User: The target is a Fido domain-containing protein: MKYLSIEEILILHEYQINTYGGKAGIQDLRMLESAVFRPQTTFDGKDLYETVFEKAVALLFSIIKNHPFVDGSKRTGLHAAITFLELNGHDIAATDSKLVKLGLDITSNLFDEKRAVEILRGF

The starting binder is a nanobody, numbered sequentially along its chain: EVQLVESGGGLVQPGGSLRLSCAASGFISLPLFMSWVRQAPGKGLEWVATIDLAGKKIYYVDSVKGRFTISRDNAKKSLYLQMNSLRAEDTAVYYCARLRYGGFGGPPDNDFYHRGQGTLVTVSS

Structure prediction before any mutation:
Amino acid sequence: MKYLSIEEILILHEYQINTYGGKAGIQDLRMLESAVFRPQTTFDGKDLYETVFEKAVALLFSIIKNHPFVDGSKRTGLHAAITFLELNGHDIAATDSKLVKLGLDITSNLFDEKRAVEILRGF
Amino acid sequence: EVQLVESGGGLVQPGGSLRLSCAASGFISLPLFMSWVRQAPGKGLEWVATIDLAGKKIYYVDSVKGRFTISRDNAKKSLYLQMNSLRAEDTAVYYCARLRYGGFGGPPDNDFYHRGQGTLVTVSS
């Protein structure tokens, strides 16, 4: 399993800001660290998130909900989750509009992580 | 849908130069790592070069170091390979690719996640 580092997430964030706008900067470093580590979380010595898709959703939700950047947390979370899936052998064939909608729905608390896994698999 | 389209191949004499281009479309999220790989006639895929999204981490196979330069333009969603001092052994179909994990010191094997149709480079003496 290949995990994204904080440095790699910051590279994705910089790209999103430079391409689509917004203010650069980390709003909360501890929340960023927490979000980046979330896919590797263990409980009782076992991974809390078992599948690559569960781990990708954990990363996505944590970046969006923790809001670790001044701007671009949603876009960065989507980019990070797709990058994590691709690094671990899964291509995501979703349109930009479907990905944006997923990010907005998560921000609006329309469904839980379990439902987001189903949606992401169906892409 | 993600699409990768290579161009810039052709026939060139030994010692010559070519610049390959790869246009990416359909990404909301450009890949963190992009690579050039090549396939010589009758051989498997060989990893050539990798560049990260920021252009800070750049890697080459030993056989092309000092002759080839990988670059990218994220605003144009494009990847480039400047090939100088070309040799007969550089003859191959060149592909731009998104690598699976482990591609920095060479691909894990032929497990490229996604690549285009390729562009033929022929170096003929």
């Amino acid at each position: 399993m290949k995990y994204l580092s904080i440095e790699e997430i910051l590279i994705l964030h910089e790209y999103q800001i430079n391409t689509y706008g917004g203010k650069a900067g980390i709003q909360d470093l501890r929340m960023l660290e927490s979000a980046v580590f979330r896919p590797q979380t263990t409980f009782d010595g076992k991974d809390l998130y078992e599948t690559v898709f569960e781990k990708a959703v954990a990363l996505l939700f944590s970046i969006i909900k923790n809001h670790p950047f001044v701007d671009g947390s949603k876009r960065t979370g989507l980019h990070a989750a797709i990058t994590f899936l691709e690094l671990n052998g899964h291509d995501i064939a979703a349109t930009d509009s479907k990905l944006v909608k997923l990010g907005l729905d998560i921000t609006s608390n329309l469904f839980d992580e379990k439902r987001a896994v189903e949606i992401l698999r169906g892409f | 849908e993600v699409q990768l389209v290579e161009s810039g191949g052709g026939l060139v004499q030994p010692g010559g130069s070519l610049r390959l281009s790869c246009a990416a479309s359909g990404f909301i999220s450009l890949p963190l790592f992009m690579s050039w790989v090549r396939q010589a006639p009758g051989k498997g895929l060989e990893w050539v070069a990798t560049i990260d999204l920021a252009g800070k981490k750049i890697y080459y196979v030993d056989s092309v170091k000092g002759r080839f330069t990988i670059s990218r333009d994220n605003a144009k969603k494009s990847l480039y390979l400047q090939m100088n001092s070309l040799r007969a052994e550089d003859t191959a179909v060149y592909y731009c690719a998104r690598l699976r994990y482990g591609g920095f010191g060479g691909p894990p094997d032929n497990d490229f996640y996604h690549r285009g149709q390729g562009t033929l480079v022929t170096v003929s003496s």

Model: All structures and binding effects discussed here are computed predictions rather than measurements.

User: After the binder changes I28N and R100S, does binding go down?

Model: Yes, predicted binding goes down. In the starting design, I28 in CDR1 rests against target D96 and L99, with a backbone hydrogen bond to D96, while R100 in CDR3 touches target G89. The mutant cannot be placed reliably, so its contacts are unknown, and neither change can be blamed alone.

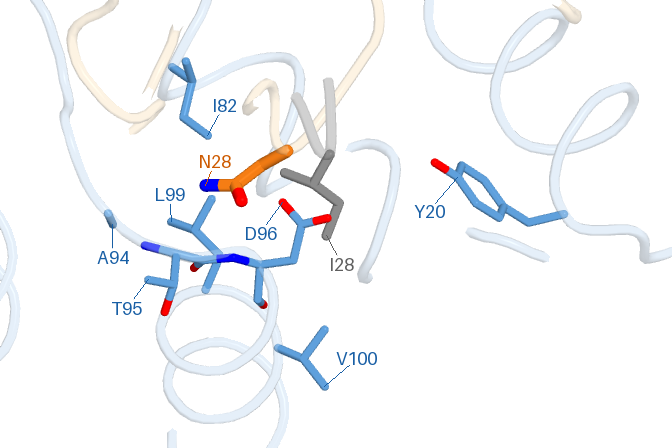
I28N overlaid on the earlier pose, with the old side chain gray, the new one orange, and target residues including D96 and L99 blue. The close-ups each come from a single predicted structure, whose polar contacts are dashed; the text goes by what most predictions agree on, which may be fewer bonds.

User: How do I28T and Y101S affect the bound state?

Model: The modelled bound state is destabilised. Threonine offers less hydrophobic surface at 28, and serine removes the CDR3 ring that lies against target K2 and L87. Either could matter, but there is no dependable pose to inspect.

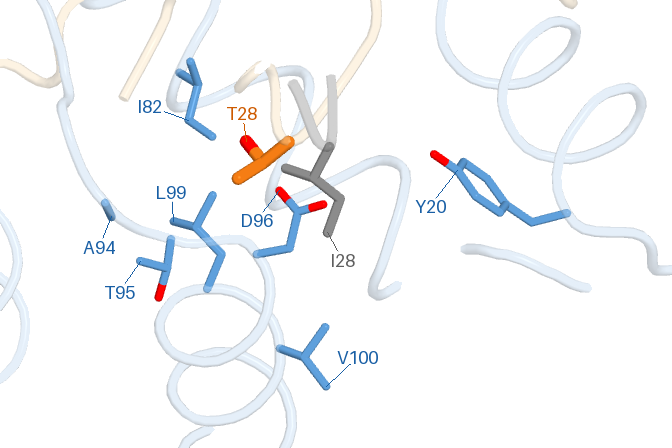
I28T overlaid on the earlier pose, near target I82, D96 and L99.

User: Is binding lost with I28T alone?

Model: Yes, predicted binding declines. The mutant's placement is uncertain, but this isolated change suggests that the starting design benefits from isoleucine's packing against target D96 and L99.

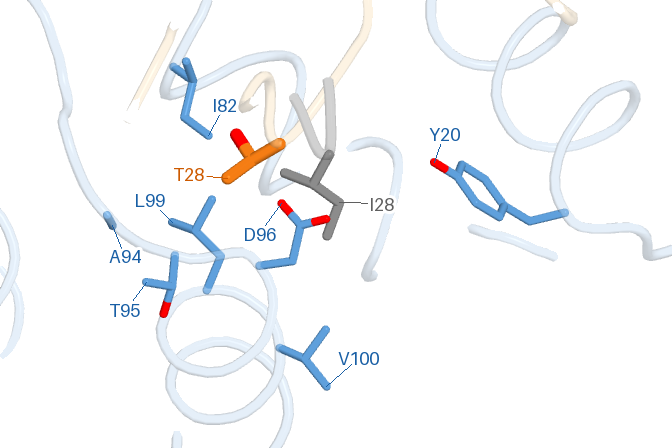
I28T superimposed on the earlier pose, beside target A94, D96 and L99.

User: Would I28T with Y113H be a gain or a loss?

Model: A predicted loss. Y113 in CDR3 lies against target E86 and D91, and where histidine would sit is unresolved. Since I28T is unfavorable by itself here, this says little about Y113H.

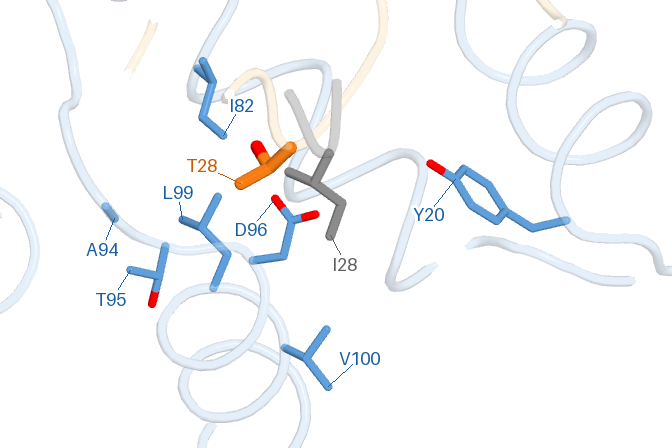
I28T laid onto the earlier pose, with target Y20, I82, D96 and L99.

User: After L30N and A54G, does binding go down?

Model: Yes, it is predicted to fall. L30 in CDR1 contacts target Y15 and makes a backbone hydrogen bond to target H79, while A54 in CDR2 touches target I11. Both changes remove nonpolar surface, a plausible cost, though no trustworthy pose confirms it.

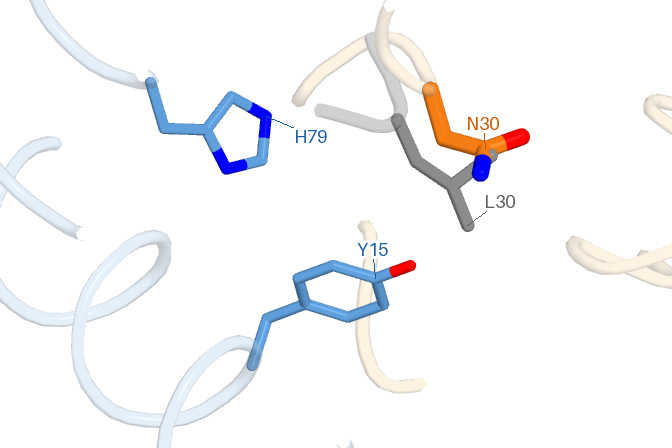
L30N beside target Y15 and H79.

User: How would you characterise the impact of L30P?

Model: The modelled bound state is stabilised, and this mutant replaces the starting design as the baseline. Proline keeps the contact with target Y15 and the backbone bond to H79, and now also packs against that histidine. Its ring may hold CDR1 in a suitable shape.

Elsewhere, binder I28 gains contact with target A94 but loses its bond to D96. Binder K57 forms a salt bridge with target E7, and binder L53 leaves target L12.

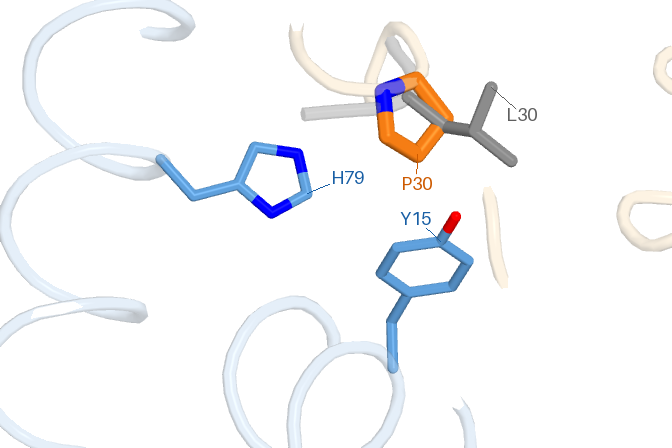
L30P beside target Y15 and H79.

User: Is binding lost with L32S?

Model: Yes, predicted binding declines sharply. L32 in CDR1 nestles among E8, L12 and T83 on the target's helices. Small, polar serine probably cannot fill that space, although the mutant has no reliable placement.

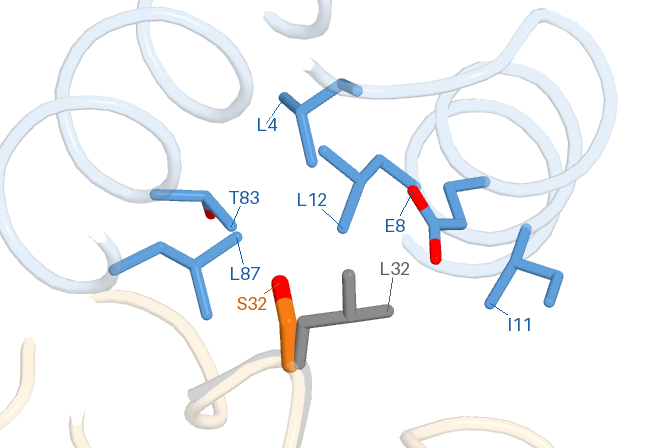
L32S overlaid on the earlier pose, among target E8, I11, L12 and T83.

User: Would Y101D be a gain or a loss?

Model: A large predicted loss. Binder Y101 only grazes target K2 and L87 in the baseline, and the mutant's pose is unresolved, so contacts hardly explain it. An added negative charge may suit this acidic surface poorly.

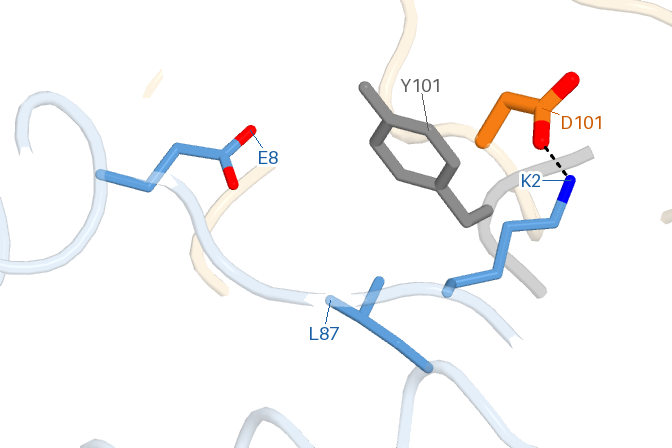
Y101D with target K2, E8 and L87.

User: After K56R, does binding go down?

Model: No, predicted binding goes up, and K56R joins the baseline. In CDR2, lysine scarcely reaches target E14, whereas arginine forms a salt bridge with it. Its longer reach and broader charged group probably close the gap.

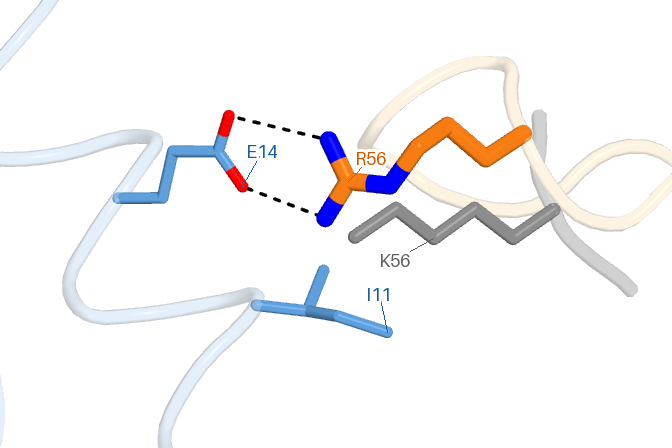
K56R near target I11 and E14.

User: What does D111N do to the bound state?

Model: It is predicted to stabilise it, and the change is kept. Neither residue at this CDR3 position contacts the target steadily, but binder A54 and R100 regain contact with target I11 and G89, respectively. The benefit seems indirect, perhaps through loop shape or reduced negative charge.

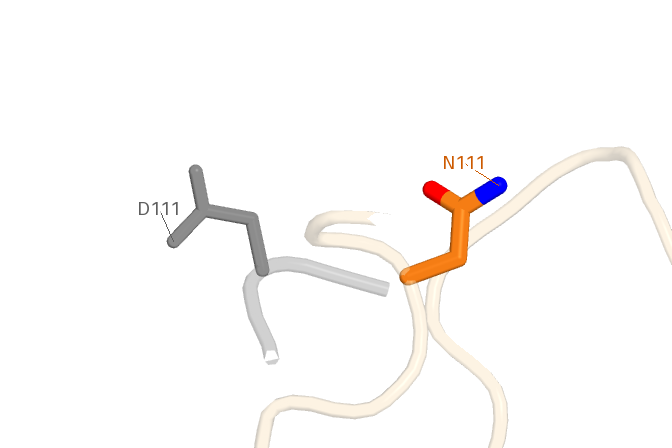
D111N with the old binder laid onto the new pose and no target residue close enough to draw.

User: Is binding lost with D52A?

Model: Yes, predicted binding declines steeply, and no credible pose emerges. D52 in CDR2 merely brushes target I11, which does not account for the drop. The aspartate might instead support its own loop.

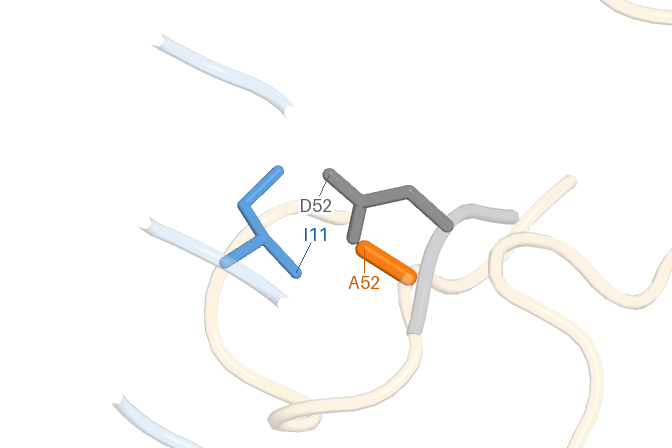
D52A near target I11.

User: Would A54L with N110T be a gain or a loss?

Model: A predicted gain, and both enter the baseline. Alanine at 54 touches only target I11, while leucine spreads across I11, E14 and Y15 along one helix face. Binder L53 also recovers target L12, though binder R100 loses target G89. Position 110 in CDR3 makes no lasting contact before or after. Leucine's wider packing is a plausible explanation, but the changes are not tested separately.

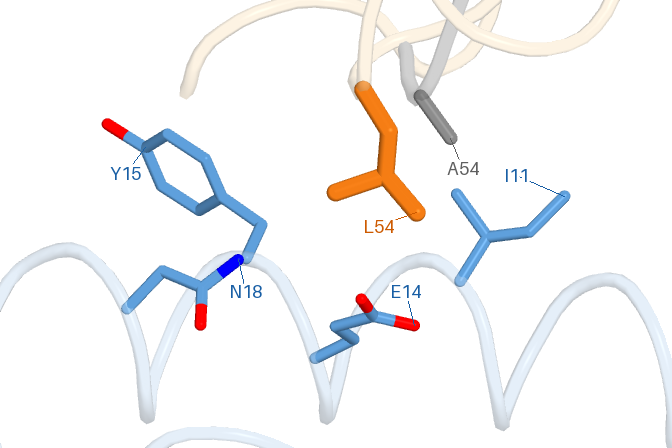
A54L alongside target I11, E14, Y15 and N18.

User: After R98H, does binding go down?

Model: Yes, it is expected to weaken. R98 in CDR3 forms salt bridges with target E86 and D91. Histidine, shorter and mostly neutral, only leans on E86, so lost charge pairing is the likely cause. Binder P30 also stops packing against target H79.

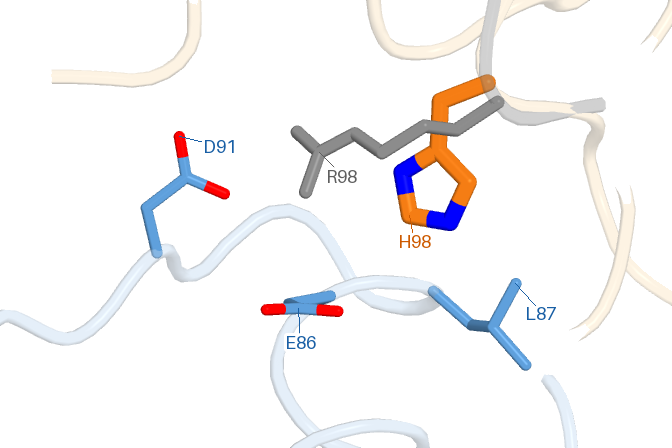
R98H near target E86, L87 and D91.

User: How would you characterise the impact of binder L99G?

Model: The modelled bound state is essentially unaltered, and the baseline keeps leucine. Neither residue at this CDR3 position engages the target consistently, which fits that result.

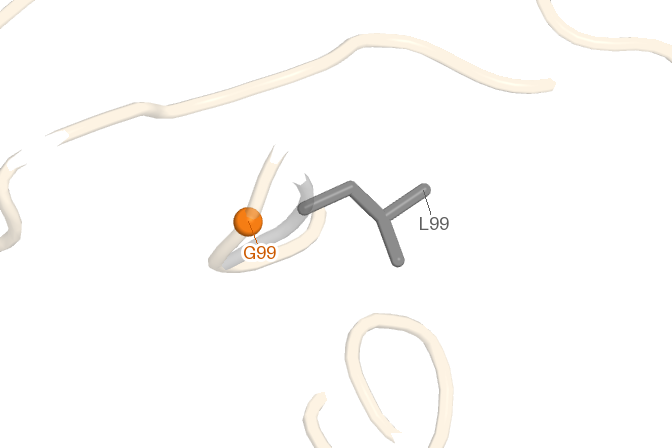
Binder L99G, with no target residue near enough to draw.

User: Is binding lost with P30W?

Model: Yes, predicted binding declines greatly. Tryptophan retains the contact with target Y15 and the backbone bond to H79, but not the packing against H79, and binder I28 loses target I82. A new hydrogen bond from binder K77 to target Y15 and renewed contact between binder R100 and target G89 do not compensate. Compact, rigid proline probably seats CDR1 better.

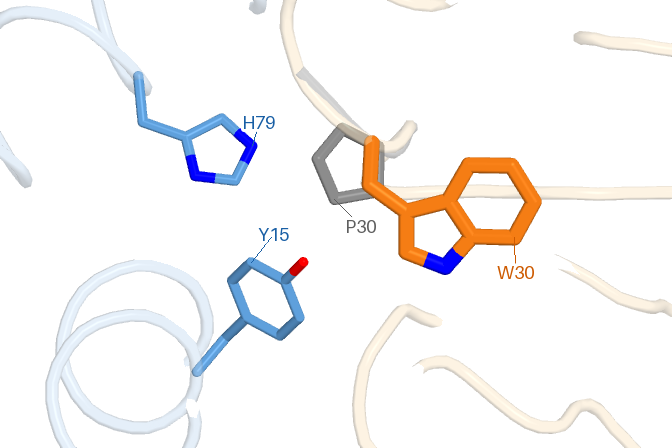
P30W beside target Y15 and H79.

User: Would L32F with R98Y be a gain or a loss?

Model: A large predicted loss. Phenylalanine at 32 touches the same target residues as leucine: E8, I11, L12 and T83. Tyrosine at 98 gives up the salt bridges to target E86 and D91 and only skims D91. That echoes R98H, although crowding by phenylalanine could also contribute.

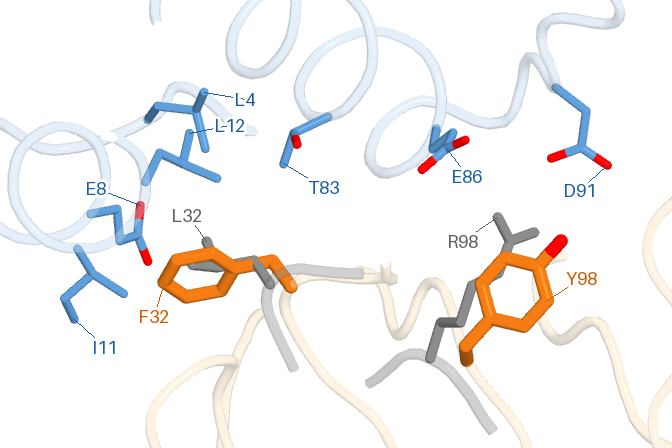
L32F and R98Y with target E8, I11, L12, T83, E86 and D91.

User: After I28T and F33Y, does binding go down?

Model: No, predicted binding goes up, and both CDR1 changes are kept. In the baseline, I28 lies against target I82, I92, A93, A94 and L99. Threonine trades that packing for hydrogen bonds to the backbone of target I92 and A94. F33 hardly meets target E8, whereas tyrosine rests against it and donates a hydrogen bond.

I28T alone is unfavorable in the starting design. The intervening changes may position threonine better, or F33Y may outweigh a continuing cost.

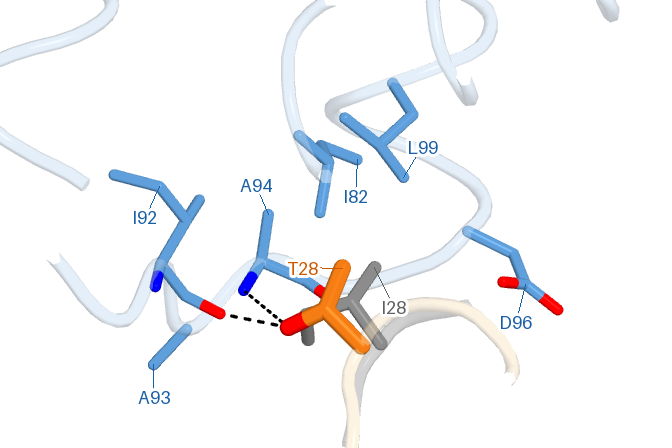
I28T near target I82, I92, A93 and A94.

User: Which design is best overall?

Model: The one carrying I28T, L30P, F33Y, A54L, K56R, N110T and D111N. It has a confidently modelled interface and is predicted to bind far better than the start: EVQLVESGGGLVQPGGSLRLSCAASGFTSPPLYMSWVRQAPGKGLEWVATIDLLGRKIYYVDSVKGRFTISRDNAKKSLYLQMNSLRAEDTAVYYCARLRYGGFGGPPDTNFYHRGQGTLVTVSS

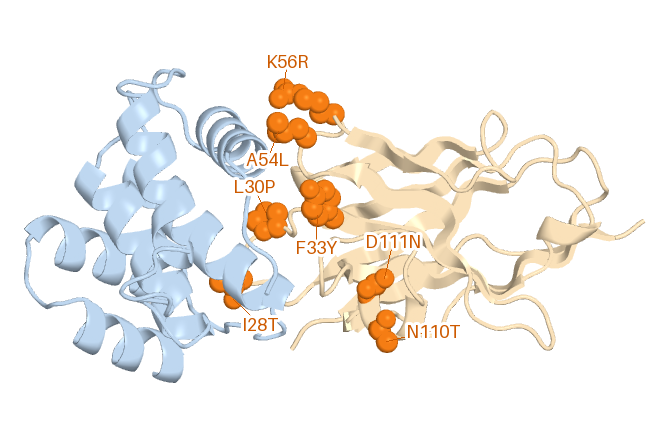
The final complex, with the target pale blue, the binder pale orange and the changed side chains as orange spheres.

User: What does this target want from a binder?

Model: The predictions favor nonpolar packing on the target's helices: binder P30 by target Y15 and H79, binder L32 among target E8, I11, L12 and T83, and probably binder L54 along target I11, E14 and Y15.

Around that patch, they favor partners for the target's acids, with arginine at binder 56 for E14 and at binder 98 for E86 and D91. Hydroxyl groups on binder T28 and Y33 add hydrogen bonds, though they are supported only as a pair.

They disfavor serine at binder 32, tryptophan at 30, histidine or probably tyrosine at 98, and aspartate at 101 or 111. Removing acids is no universal rule, however: the predictions favor keeping binder D52 despite its slight contact.